# An antibody Fv against a putative restriction endonuclease domain-containing protein from Pseudanabaena

Target sequence: MPSCNEPIQGYPDWLIEILSPDQSTTKLITKIQACLSECSKLVWLIDSKEEAIMIFLPDLRLRLVRGDEPLIVLDEMSLKLTPNQIFSCLKR

Starting heavy (HC) and light (LC) variable domains, each numbered sequentially: VH: QVQLQESGAEVMKPGASVKISCKATGYTSTSNPTEWVKQRPGHGLEWIGEIWPKSGVIYYNEKFKGKATFTADTSSNTAYMQLSSLTSEDSAVYYCARHHSGSKYWGQGTTLTVSS VL: DIELTQSPATLSVTPGDSVSLSCRASQSVLEILHWYQQKSHESPRLLIKYASQSVSGIPSRFSGSGSGTDFTLSINSVETEDFGMYFCQQDLYTNSTFGGGTKLEIK

The predicted pose of the binder on its target:
Amino acid sequence: MPSCNEPIQGYPDWLIEILSPDQSTTKLITKIQACLSECSKLVWLIDSKEEAIMIFLPDLRLRLVRGDEPLIVLDEMSLKLTPNQIFSCLKR
Amino acid sequence: QVQLQESGAEVMKPGASVKISCKATGYTSTSNPTEWVKQRPGHGLEWIGEIWPKSGVIYYNEKFKGKATFTADTSSNTAYMQLSSLTSEDSAVYYCARHHSGSKYWGQGTTLTVSS
Amino acid sequence: DIELTQSPATLSVTPGDSVSLSCRASQSVLEILHWYQQKSHESPRLLIKYASQSVSGIPSRFSGSGSGTDFTLSINSVETEDFGMYFCQQDLYTNSTFGGGTKLEIK
């Protein structure tokens, strides 16, 4: 699992961002949406305070996922992940 | 050029099940979800849920859990919705929809009539 | 669940008038709100995405604004083909919802 407050670059098509305590969710979402059309196929934004993960996809598709609902991953990953699993691995 | 073609109208008896198909043509994208929407006269548009075809991730409107079941066949670019235990409340037009290239495409609608 | 309230329920206008349609969310949906037109016996048609972004093939007389909980669809100089139903949809949460619609009809 990625460490809090640092982006993880494991795949060029998948970016994981962690919302820092002093960042506005709206400002970061706007930045991510502006970058998606050119660089990445999938972005996760992890919001530990709200225990939610926002999934960003091309065409400005966005989903906020919580609890045991499944997260979108890259097809080649073949992973089944939920927000509860992610947050159980993160330290608060 | 991009089209979503739904299966034809269905007339069903209460208690039966039906499977509605939604085939995309004119593009081969495999990453965008297929959404399903119900429309009854006087009730507006109801979002049923969506299926992400490659990952198989599904999000259901809680109201439709147990009623609707989504599947997809990526090789034929076709999504399916099965409705079970039909009642008269299920009589409606059902649309599929899918994002592509900055726009959203809708099927022509499938009219389902459930009559005793 | 997010409730979207559209107003007015019915808007009667003469072609050439400019109009505004409202969609209000019960809690913030950020900018993840879309507007659709549905004419009688037709499938819905996406007009505006993400509150204010244009969609290819949609006449420029349609525009959108707002964020958070208050959203507006504007039609500058309504044309006869614009009469029909207009819906908003929030797509932020995994249980997406539609507003109840506004009927735009000829006066």

Every structure and binding effect described here was predicted computationally rather than measured.

## HC N32→Q/HC S55→L/LC Y93→H

Introduced together, these swaps left predicted affinity about the same. In CDR-H2, HC L55 packed against target I72, V73 and D75, where serine had only grazed D75. Conversely, LC H93 gave up the tyrosine's packing on target L64, while HC position 32 made no stable contact in either form. Gains and losses may have cancelled, and the starting design remained the running best.

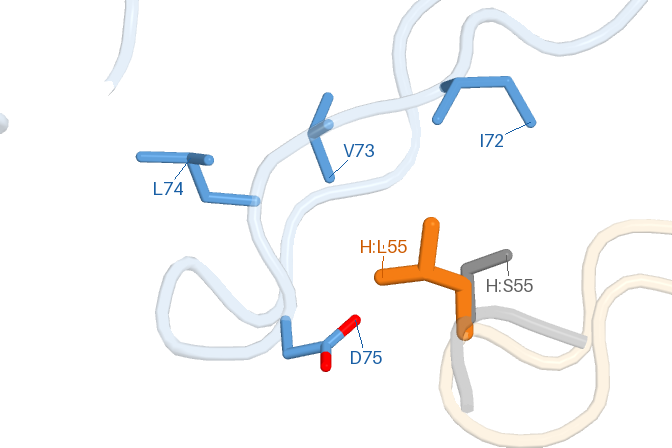
HC S55→L beside target I72, V73, L74 and D75, with the old side chain gray, the new one orange and target residues blue. Only one of the repeated predictions is pictured each time, with dashes for its possible hydrogen bonds; a bond that most other predictions lack is treated as absent in the text.

## LC Y50→F

According to the model, LC Y50→F likely diminished binding. This CDR-L2 tyrosine had packed on target L60 and hydrogen-bonded to the backbone of the D59–R61 loop. The mutant could not be placed reliably, which suggested that the missing hydroxyl had helped anchor that loop.

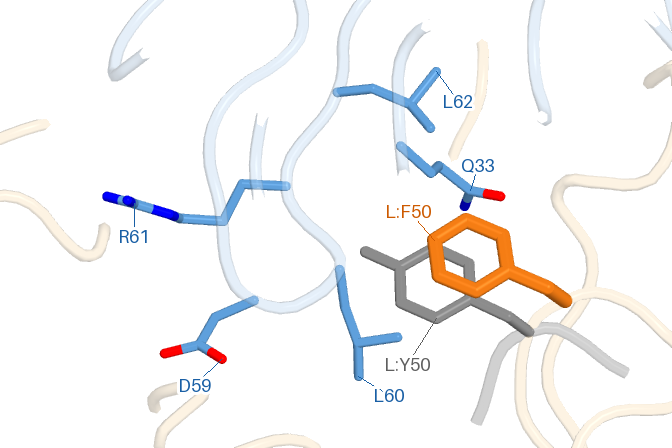
LC Y50→F with target Q33 and D59–L62.

## LC L92→D

With LC L92→D, predicted affinity fell below the running best. The CDR-L3 leucine had packed against target L62 and L64 and shared a backbone hydrogen bond with L64. No dependable binding mode emerged for aspartate, whose charge would probably be costly to bury among leucines.

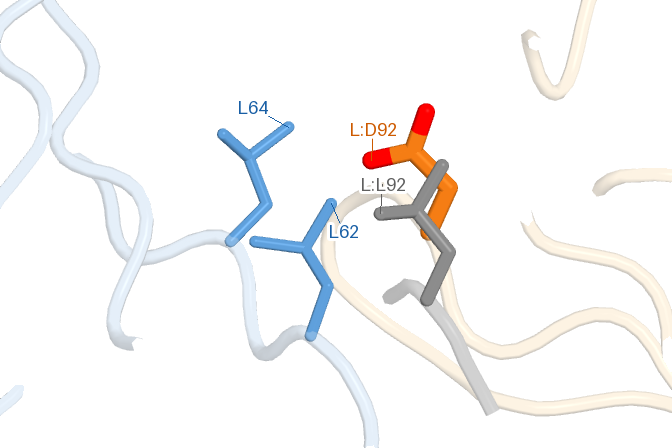
LC L92→D with target L62 and L64.

## LC L30→T/LC D91→E/LC Y93→M

The computed outcome of these swaps was a loss. Previously, LC D91 had formed a salt bridge and a backbone hydrogen bond with target R63, LC Y93 had rested on L64, and LC L30 had brushed I29 and M54. The mutant's placement was uncertain, and no single swap could be blamed.

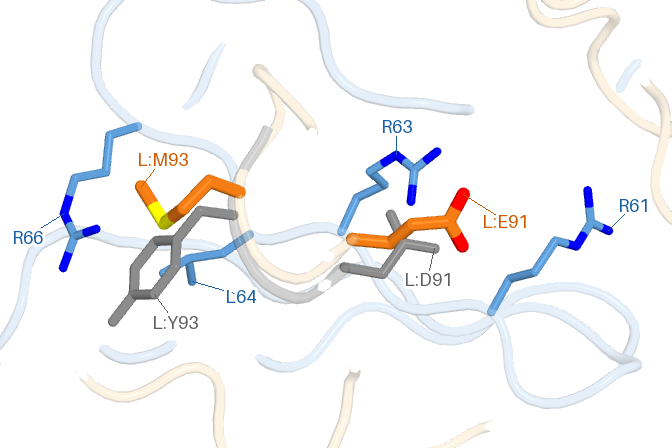
LC D91→E/LC Y93→M with target R61, R63, L64 and R66.

## LC D91→Q

The LC D91→Q mutant looked like an improvement in the predictions and became the running best. Glutamine replaced the salt bridge and backbone hydrogen bond to target R63 with packing, and HC Y59 gained contact with target E69. Because HC E50 already paired with R63, another acid may have cost more to desolvate than it returned.

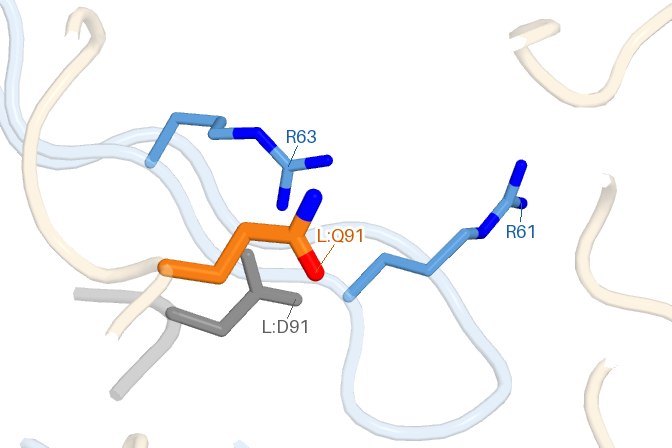
LC D91→Q with target R61 and R63.

## LC L92→V

The LC L92→V mutant was predicted to bind less tightly than the running best. Valine kept both the backbone hydrogen bond and the packing with target L64, although HC Y59 lost E69. The local contacts did not explain the decline; the shorter side chain perhaps filled the site less well.

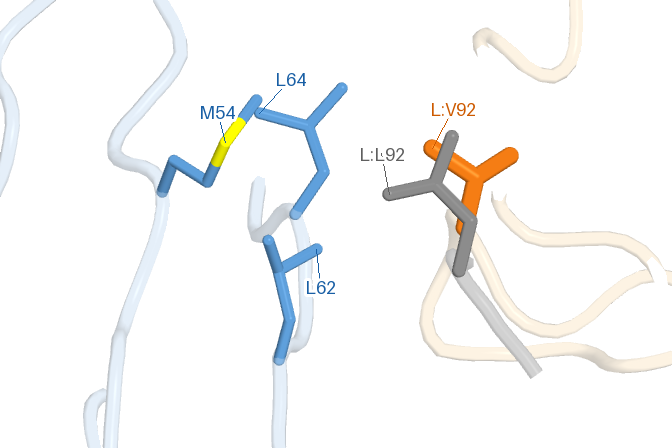
LC L92→V with target M54, L62 and L64.

## LC Y93→W

Introduced into CDR-L3, LC Y93→W severely compromised predicted affinity. Tyrosine had lain against target L64, whereas the tryptophan mutant found no credible pose. Since histidine had been tolerated in a combined mutant, the bulk of the indole was a plausible cause.

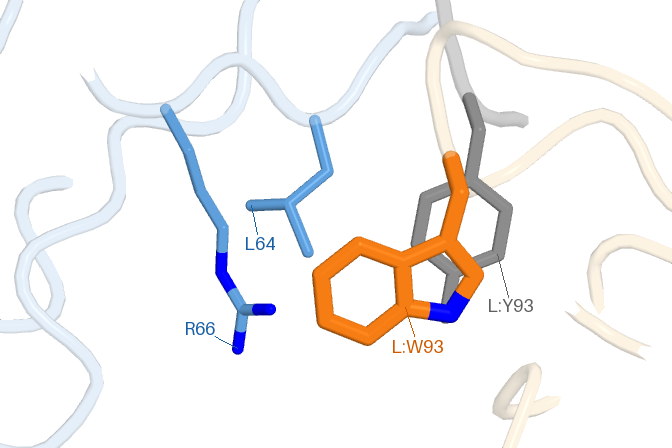
LC Y93→W with target L64 and R66.

## HC N32→D/HC E50→D/LC T94→V

The model indicated that this combination likely weakened binding. HC D32 turned a hydrogen bond with target R61 into a salt bridge, and HC D50 preserved the bridge to R63. LC V94 packed on target R63 and E69 instead of V65, while HC Y59 lost E69. The contacts identified no culprit, but an added salt bridge did not ensure a gain.

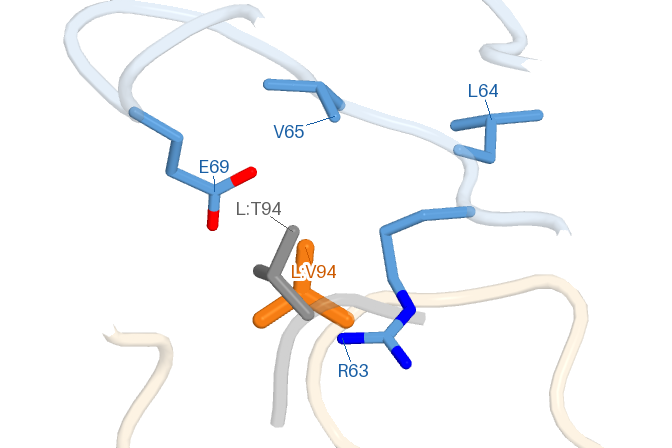
LC T94→V with target R63, L64, V65 and E69.

## HC E50→R/LC L30→N/LC Y50→Q

For this mutant, predicted affinity dropped far below the running best, and no reliable complex was obtained. HC R50 put a positive charge where glutamate had paired with target R63, and LC Q50 removed the ring that had packed on L60. Either could have been damaging; LC L30 had made only marginal contact.

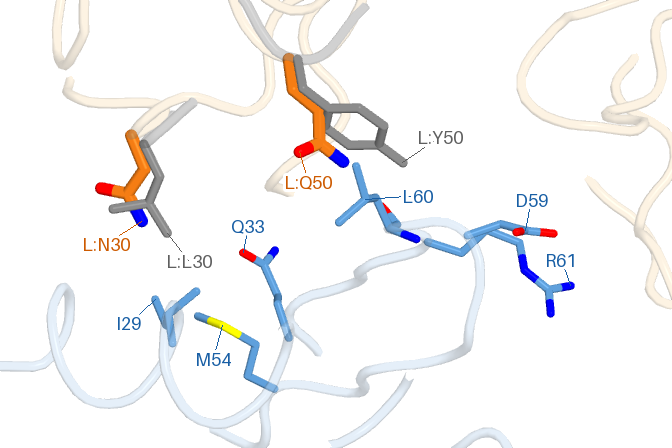
LC Y50→Q/LC L30→N, overlaid on the earlier design's pose, with target I29, Q33, M54 and D59–R61.

## HC V57→R

Against the running best, the modelled outcome of HC V57→R was a large loss. The CDR-H2 valine had packed on target P70 and I72. The mutant's pose was unresolved, and a long, charged side chain presumably suited this nonpolar patch poorly.

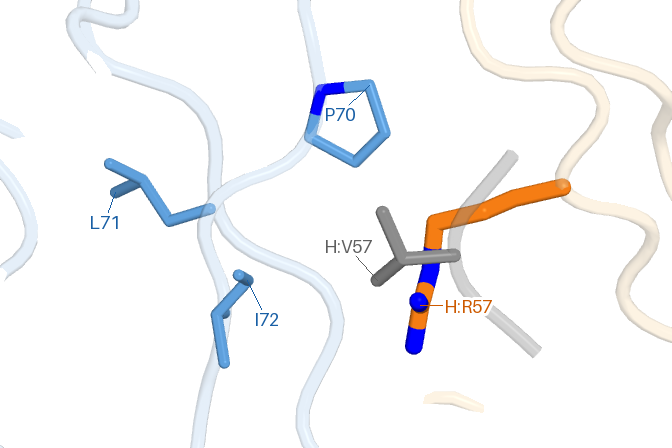
HC V57→R with target P70, L71 and I72.

## LC L30→I

The LC L30→I mutant appeared essentially neutral in the predictions and was not retained. Like leucine, isoleucine only skimmed target I29 and M54, consistent with a peripheral CDR-L1 position.

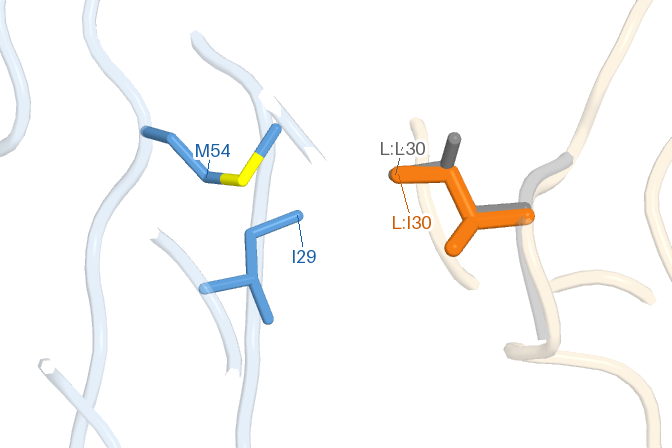
LC L30→I with target I29 and M54.

## HC G56→S

The HC G56→S mutant was expected to bind about as tightly as the running best, which stayed in place. Neither residue engaged the target consistently, so this CDR-H2 position seemed to accommodate a small side chain without benefit.

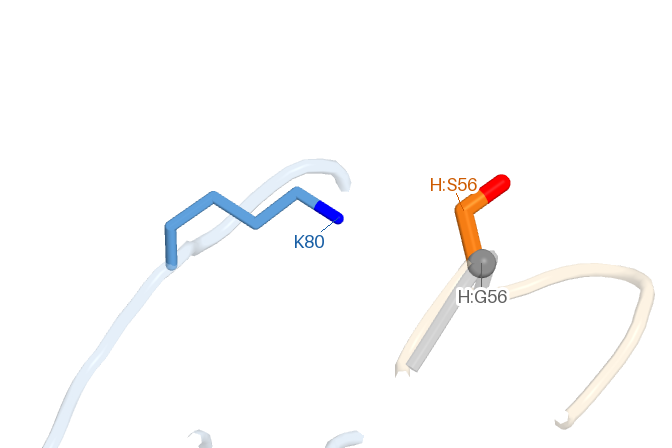
HC G56→S with target K80.

## HC N32→W

Introduced into CDR-H1, HC N32→W roughly conserved predicted affinity. Tryptophan exchanged a hydrogen bond to target R61 for packing on D59 and R61. HC S31 took up hydrogen bonding to R61, and HC K65 formed a salt bridge with target E69. These contacts brought no clear advantage, and the swap was not kept.

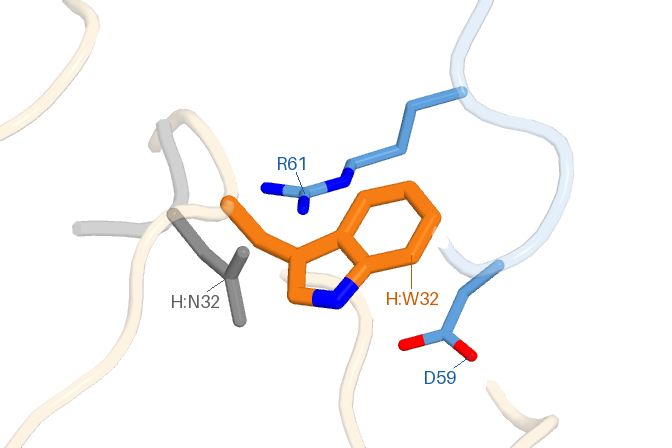
HC N32→W with target D59 and R61.

## HC H99→T/LC I32→S/LC Q91→D

By the model's account, these swaps likely diminished binding greatly, and the mutant's position on the target was indeterminate. The original residues had packed on target D59, L62 and R63, respectively. Restoring LC D91 reversed the earlier favorable swap, while the smaller threonine and serine may have left gaps, but their contributions could not be separated.

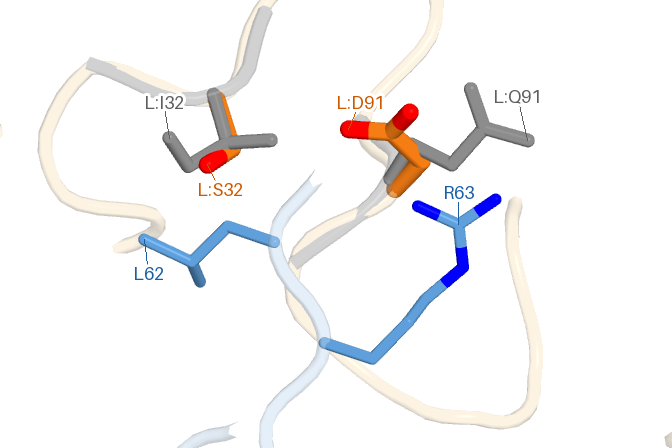
LC Q91→D/LC I32→S, overlaid on the earlier design's pose, with target L62 and R63.

## LC E31→F/LC I32→Q/LC Q91→G

Here predicted affinity improved, and the mutant became the running best. LC E31 had made no lasting contact, whereas phenylalanine packed against target Q33, L60 and L62. LC Q32 maintained the isoleucine's contact with L62, added packing on R61, and hydrogen-bonded to the backbone of L60 and L62. LC G91 traded packing on R63 for a backbone hydrogen bond.

Nearby, LC Y50 shifted a hydrogen bond from target L60 to D59, and HC Y59 left E69 for R63 and I72. Covering the leucines while satisfying their backbone plausibly explained the gain, although no swap was tested alone.

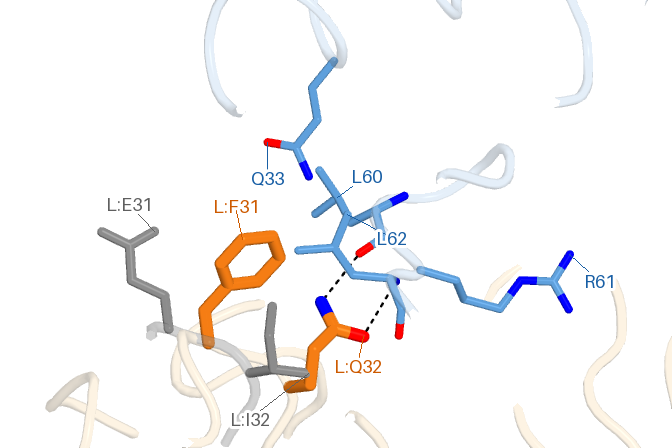
LC I32→Q/LC E31→F with target Q33, L60, R61 and L62.

## LC L92→N

The computed result of LC L92→N was a substantial loss. Leucine had spanned target L62, R63 and L64, and the asparagine mutant yielded no trustworthy pose. Together with aspartate and valine, this implied that the site required both nonpolar character and leucine's reach.

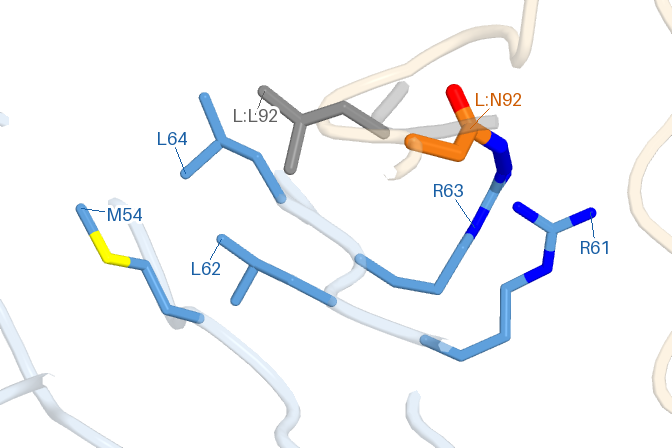
LC L92→N with target M54 and R61–L64.

## HC V57→Y

In the predictions, HC V57→Y looked like a major step backward. Tyrosine retained contact with target P70, packed on K80 and hydrogen-bonded to the L79 backbone. However, HC Y59 lost target I72, LC Q32 lost R61, and LC Y50 lost its hydrogen bond to D59. Like arginine, the ring may have been too large, disturbing contacts across the interface.

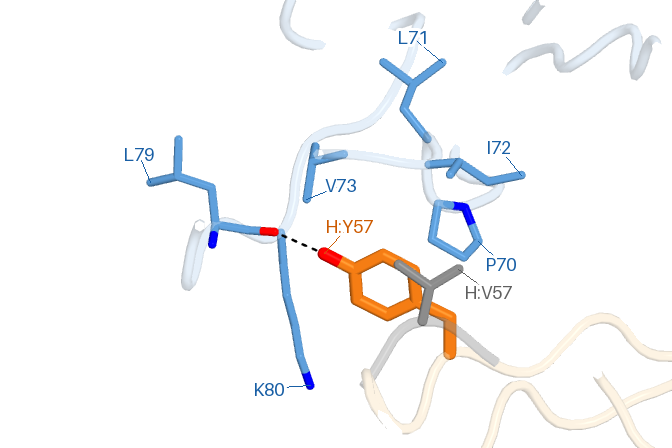
HC V57→Y with target P70–V73, L79 and K80.

## The best design and the target's preferences

The best design carried LC E31→F/LC I32→Q/LC D91→G. It was predicted to bind far better than the starting design, with moderate confidence in the modelled interface.

Final sequences: VH: QVQLQESGAEVMKPGASVKISCKATGYTSTSNPTEWVKQRPGHGLEWIGEIWPKSGVIYYNEKFKGKATFTADTSSNTAYMQLSSLTSEDSAVYYCARHHSGSKYWGQGTTLTVSS VL: DIELTQSPATLSVTPGDSVSLSCRASQSVLFQLHWYQQKSHESPRLLIKYASQSVSGIPSRFSGSGSGTDFTLSINSVETEDFGMYFCQQGLYTNSTFGGGTKLEIK

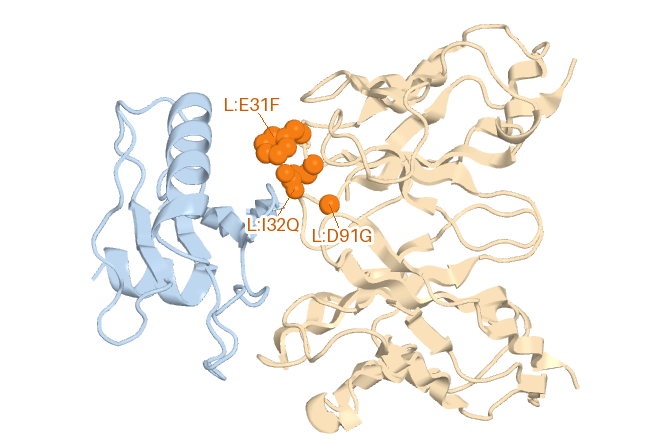
The whole final complex, with the target pale blue, the binder pale orange and side chains differing from the start shown as orange spheres.

The interface centred on target D59–L64. There, the predictions favored leucine at LC 92 against L62 and L64, tyrosine at LC 50 bonding to the loop backbone, and tyrosine rather than tryptophan at LC 93. Aromatic LC F31 and hydrogen-bonding LC Q32 were favored as a set with LC G91. Target R63 appeared best served by an acid at HC 50 and an uncharged residue at LC 91.

Around target P70 and I72, the predictions favored a compact, nonpolar HC V57, flanked by HC W52 and HC Y59, which were never varied. LC 30, HC 32 and HC 56 tolerated some swaps without gain. The changes to avoid, on these predictions, were polar or shorter residues at LC 92, loss of the LC Y50 hydroxyl, an acid at LC 91, and added bulk at HC 57 or LC 93, even where it created new contacts.